Researcher: The target is the protein component of ribonuclease P from Phycisphaerae: MLFSRKARLTSKDDFARMFSEGTRKKSGPLLVYRRENELDRARLGLSVPKRVGNAVVRNLIKRRCREAFRALQHDLPGLDIMVTVRFHSPLPMESYKKLIVDGISK

The starting antibody Fv is: VH: EVQLQQSGAELVKPGASVKLSCTASGFTSILQQTHWVKQRPEQGLEWIGRIFTYLDVIRYDPKFQGKATITADTSSNSAYLQVSSLTSEDTAVYYCARYRPGLTALSYWGQGTSVTVSS VL: DIQMTQTTSSLSASLGDRVTISCRASQDISNDLNWYQQKPDGTVKLLIYYASSLASGVPSRFSGSGSGTDYSLTISNLEQEDVATYFCQQNLLAVNTFGGGTKLEIK

With each chain numbered sequentially, how does it sit?

Modeller: Every structure and outcome here is computed, not measured. Heavy Ile30, Leu31, Phe52, Leu55 and Val57 cover a hydrophobic target patch around Leu76, Pro77 and Val101. Heavy Arg50 and Arg59 pair with target acids at Glu36, Glu38 and Asp40, while light Leu92 and Ala94 hydrogen-bond to that stretch's backbone.

Researcher: The first variant has heavy D56A and light L92Y. Asp56 grazes target Arg34 and Lys106; Leu92 bonds backbone to backbone with target Asp40. True or false: it binds less tightly.

Modeller: False; predicted binding is tighter. Ala56 packs against target Lys106, and Tyr92 keeps the backbone bond while reaching target Leu39. The added packing may explain it. This becomes the parent sequence.

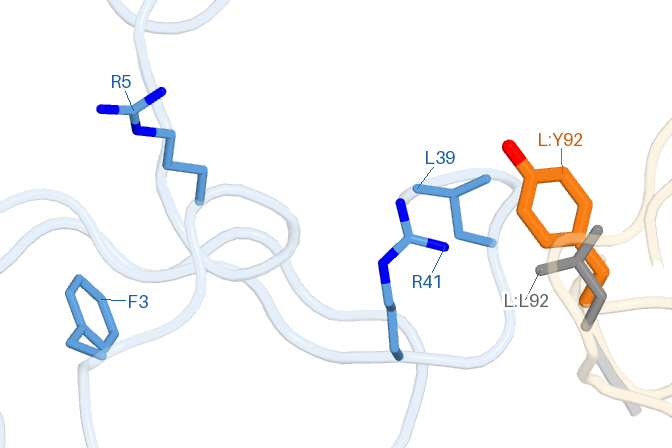
Light L92Y near target Leu39 and Arg41, with the old side chain gray, the new orange and target residues blue. Only one of the repeated predictions is pictured each time, with dashes for its possible hydrogen bonds; the text counts only contacts that most of the models share.

Researcher: Heavy Gln33 and light Asp32 lack steady contacts; heavy Tyr54 rests on target Ser105. After heavy Q33I and Y54F with light D32Y, how well does it bind?

Modeller: Better, by prediction. Ile33 meets target Leu76 and Pro77, Phe54 adds target Val101 and Ile104, and Tyr32 lies against target Arg41. Covering more hydrophobic surface plausibly outweighs heavy Arg50's lost salt bridge. All three swaps carry forward.

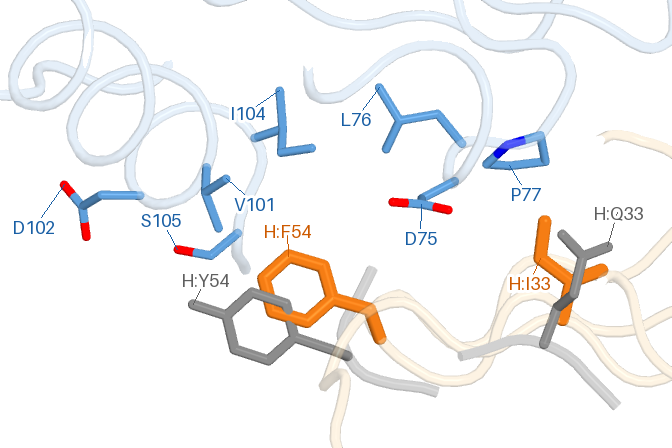
Heavy Y54F and Q33I near target Leu76, Pro77, Val101 and Ile104.

Researcher: Heavy Phe52 covers target Leu76 and Pro77, heavy Phe54 covers Val101, Ile104 and Ser105, and light Leu93 skims Glu38 to Asp40. Do heavy F52V and F54L with light L93D disrupt association?

Modeller: Yes, severely in the prediction. Val52 and Leu54 hardly reach the target, probably being too small, and Asp93 puts negative charge near target acids. The parent sequence stays.

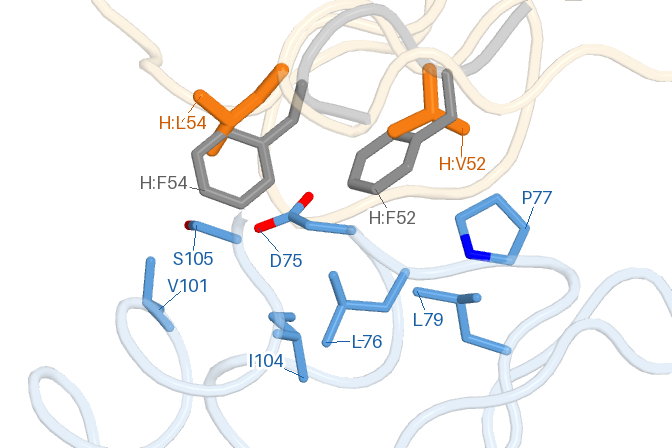
Heavy F52V and F54L near target Leu76, Pro77 and Val101.

Researcher: Next come heavy R59S and light Y32I. Arg59 hydrogen-bonds to target Asn37's backbone; Tyr32 leans on target Arg41. True or false: binding weakens.

Modeller: True, predicted binding is far weaker. Ser59 has no steady contact and Ile32 only brushes Arg41. Losing a long, positive side chain beside an acidic stretch may matter, though neither swap is isolated.

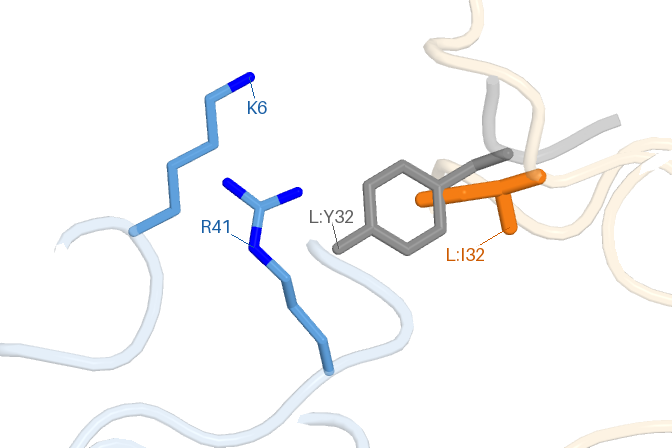
Light Y32I near target Lys6 and Arg41.

Researcher: Heavy Phe54 sits on target Val101, Ile104 and Ser105; heavy Leu103 grazes target His74. How is binding after F54W and L103Q?

Modeller: It is expected to be much worse. Yet Trp54 and Gln103 touch the same residues as their predecessors, so the contacts don't explain it.

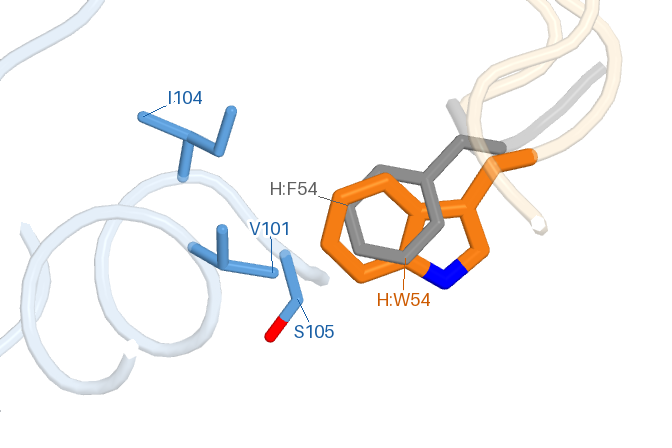
Heavy F54W near target Val101, Ile104 and Ser105.

Researcher: Heavy Ile30 skims target Val101. Light Tyr32 and Tyr92 both contact target Arg41, with Tyr92 also on Leu39 and Asp40. Do heavy I30S and light Y32F and Y92F disrupt association?

Modeller: Yes, modelled association weakens. Both phenylalanines retain Arg41, but Phe92 leaves Leu39, Ser30 has no steady partner, and heavy Ile33 and Phe52 each lose some packing. Thinner hydrophobic coverage may be responsible.

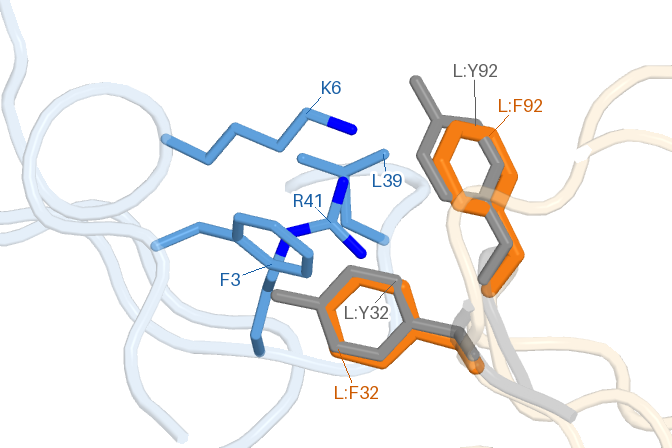
Light Y92F and Y32F near target Leu39 and Arg41.

Researcher: Now heavy F54M, R59Q and G102L. Phe54 covers the target's Val101 patch, Arg59 bonds to its Asn37 backbone, and Gly102's backbone bonds to its Asp75. True or false: this binds less tightly.

Modeller: True, by a wide predicted margin. Met54 and Gln59 make only glancing contacts, and Leu102 trades the hydrogen bond for packing on target His74. Losing the ring or the charge could account for it.

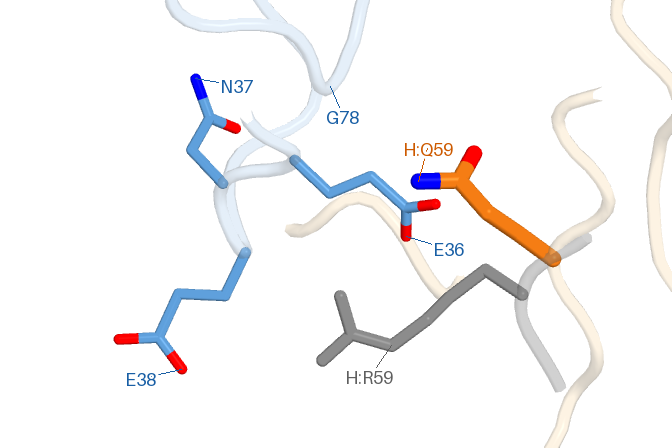
Heavy R59Q near target Glu36, Asn37 and Glu38.

Researcher: Heavy Phe52 lies on target Leu76 and Pro77, heavy Arg59 holds Asn37, and light Tyr92 spans Leu39 to Arg41. How does it bind after heavy F52L and R59T with light Y92W?

Modeller: Far less well, computationally. Leu52 shifts from target Pro77 to Leu79, Trp92 from Leu39 to Lys6, and Thr59 loses contact. Replacing Arg59 again accompanies a large drop, making it a suspect.

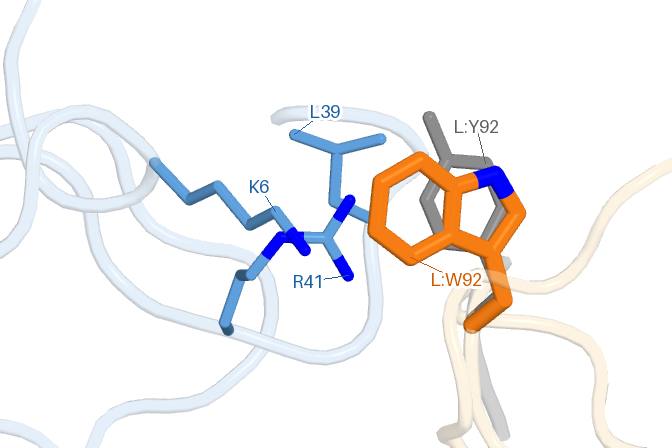
Light Y92W near target Lys6, Leu39 and Arg41.

Researcher: Heavy Val57 touches target Glu36, and heavy Tyr99 hydrogen-bonds to target Asp40. Do V57L and Y99R disrupt association?

Modeller: No, they are predicted to promote it. Leu57 still touches Glu36. Arg99 forms a salt bridge with Asp40 and bonds to the target backbone at His74 and Leu76, while light Asn96 also gains Asp40. Arginine's charge and multiple hydrogen-bond donors likely help by linking both target segments. Both swaps join the parent sequence.

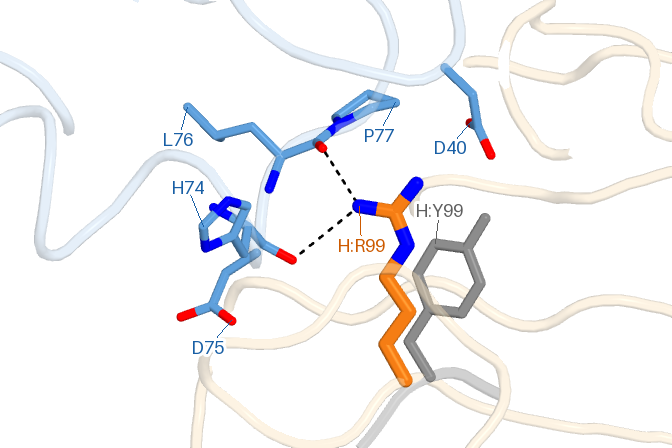
Heavy Y99R near target Asp40, His74 and Leu76.

Researcher: Consider heavy R50S, F54G and G102P. Arg50 brushes target Glu36, Pro77 and Gly78; Phe54 covers the Val101 patch; Gly102 bonds to target Asp75. True or false: binding loosens.

Modeller: True, it loosens greatly in the model. Ser50 and Gly54 lose contact, Pro102 rests on target His74 without that bond, and heavy Arg59 loses its salt bridge to target Glu38. Uncovering the hydrophobic patch probably contributes.

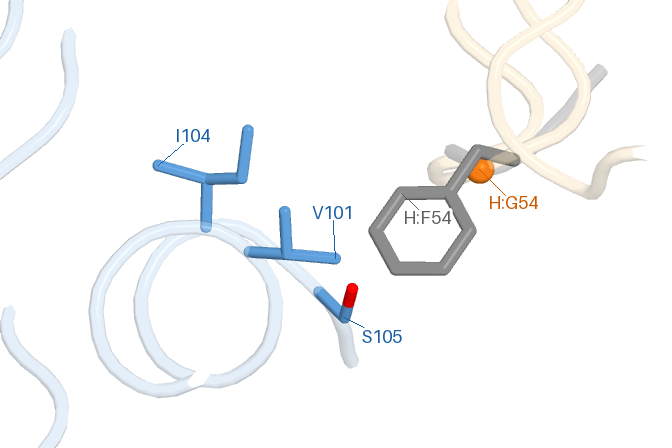
Heavy F54G near target Val101, Ile104 and Ser105.

Researcher: Heavy Pro101 grazes target Asp75, heavy Gly102 bonds to it, and light Ser30 bonds to target Lys6. How is binding after heavy P101V and G102D with light S30T?

Modeller: Probably about the same, by prediction. Asp102's backbone bonds to target His74 instead, while Val101 and Thr30 touch only lightly. The original bonds seem dispensable.

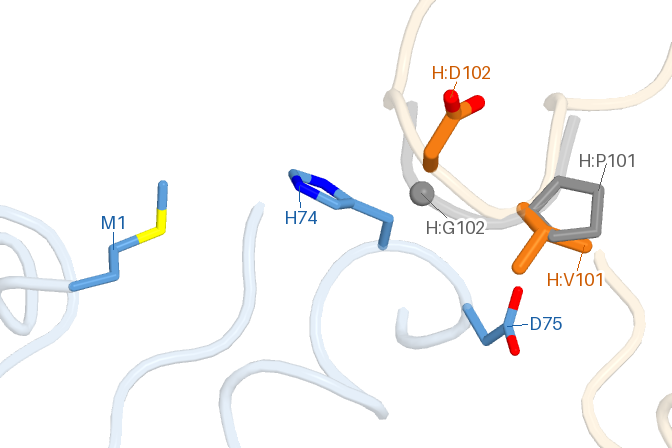
Heavy G102D and P101V near target His74 and Asp75.

Researcher: Do heavy G102L and light Y50T disrupt association? Gly102 has its target Asp75 bond, and Tyr50 skims target Lys6.

Modeller: No, computed association is essentially unaffected. Leu102 brushes target Ala71, His74 and Asp75; Thr50 has no steady contact. This suggests the earlier drop involving G102L came from its companion swaps, although the parent sequence differed.

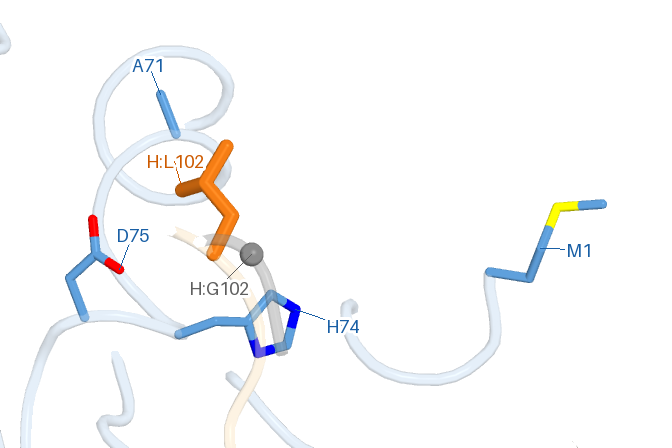
Heavy G102L near target Ala71, His74 and Asp75.

Researcher: Heavy Pro101 and light Tyr50 just reach target Asp75 and Lys6, respectively. True or false: heavy P101L with light Y50F binds less tightly.

Modeller: False; predicted binding is roughly equal. Leu101 still grazes Asp75 and Phe50 has no steady partner, so both positions look peripheral.

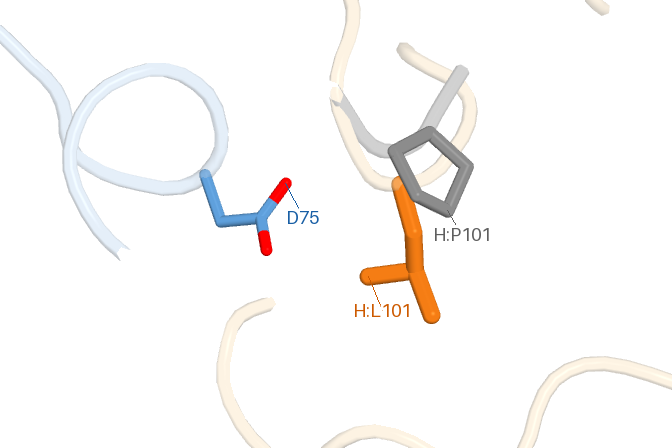
Heavy P101L near target Asp75.

Researcher: Heavy Leu103 brushes target His74, light Tyr32 packs and hydrogen-bonds with target Arg41, and light Tyr92 holds Leu39 and Asp40. How is binding after heavy L103G with light Y32G and Y92H?

Modeller: About as good, in the model. Gly103 still brushes His74, Gly32 loses Arg41, and His92 keeps only the Asp40 backbone bond. Apparently neither tyrosine is essential in this parent sequence.

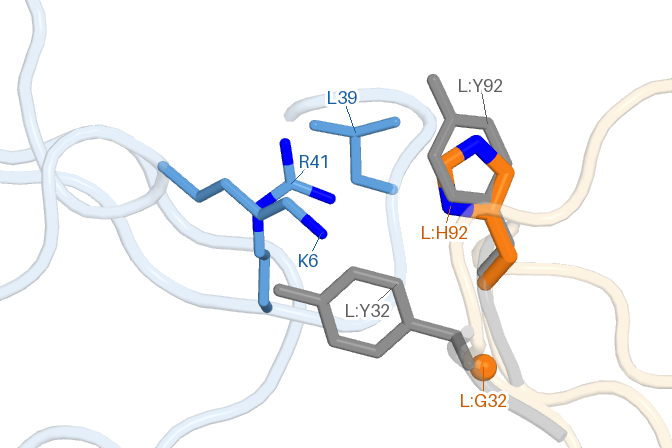
Light Y92H and Y32G near target Leu39 and Arg41.

Researcher: Do heavy P101G and L103Y disrupt association? Pro101 skims target Asp75, and Leu103 skims target His74.

Modeller: No, little change is predicted. Gly101 takes over heavy Gly102's backbone bond to Asp75, perhaps compensating for its loss, and Tyr103 stays marginal. The parent sequence stands.

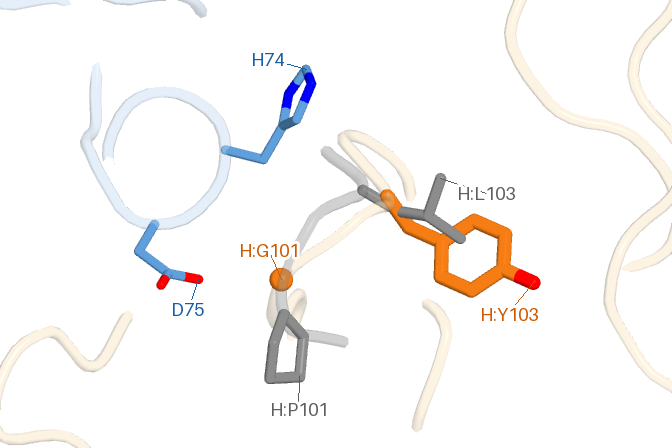
Heavy P101G and L103Y near target His74 and Asp75.

Researcher: Which design is best overall?

Modeller: The one with heavy Q33I, Y54F, D56A, V57L and Y99R plus light D32Y and L92Y, predicted to bind far better than the start, with a confidently modelled interface: VH: EVQLQQSGAELVKPGASVKLSCTASGFTSILQITHWVKQRPEQGLEWIGRIFTFLALIRYDPKFQGKATITADTSSNSAYLQVSSLTSEDTAVYYCARRRPGLTALSYWGQGTSVTVSS VL: DIQMTQTTSSLSASLGDRVTISCRASQDISNYLNWYQQKPDGTVKLLIYYASSLASGVPSRFSGSGSGTDYSLTISNLEQEDVATYFCQQNYLAVNTFGGGTKLEIK

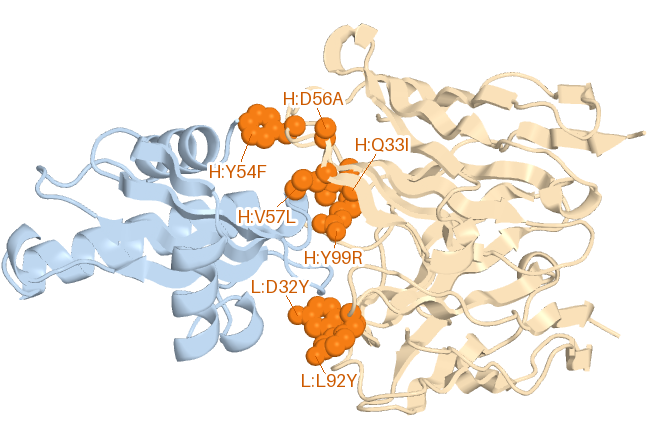
The final complex, target pale blue and binder pale orange, with side chains differing from the start as orange spheres.

Researcher: What does this target want from a binder?

Modeller: The predictions favor hydrophobic heavy Ile33 and Phe52 over target Leu76 and Pro77, and heavy Phe54 over target Val101 and Ile104. They favor positive heavy Arg59 and Arg99 against target Glu36, Glu38 and Asp40, with light 92 and 94 pairing along that backbone. Heavy 101 to 103 and light 30, 32 and 50 tolerate several replacements. Avoid shrinking heavy Phe52, replacing heavy Phe54 even with tryptophan, or removing heavy Arg59's charge. Since swaps always come in groups, each position's role remains an inference.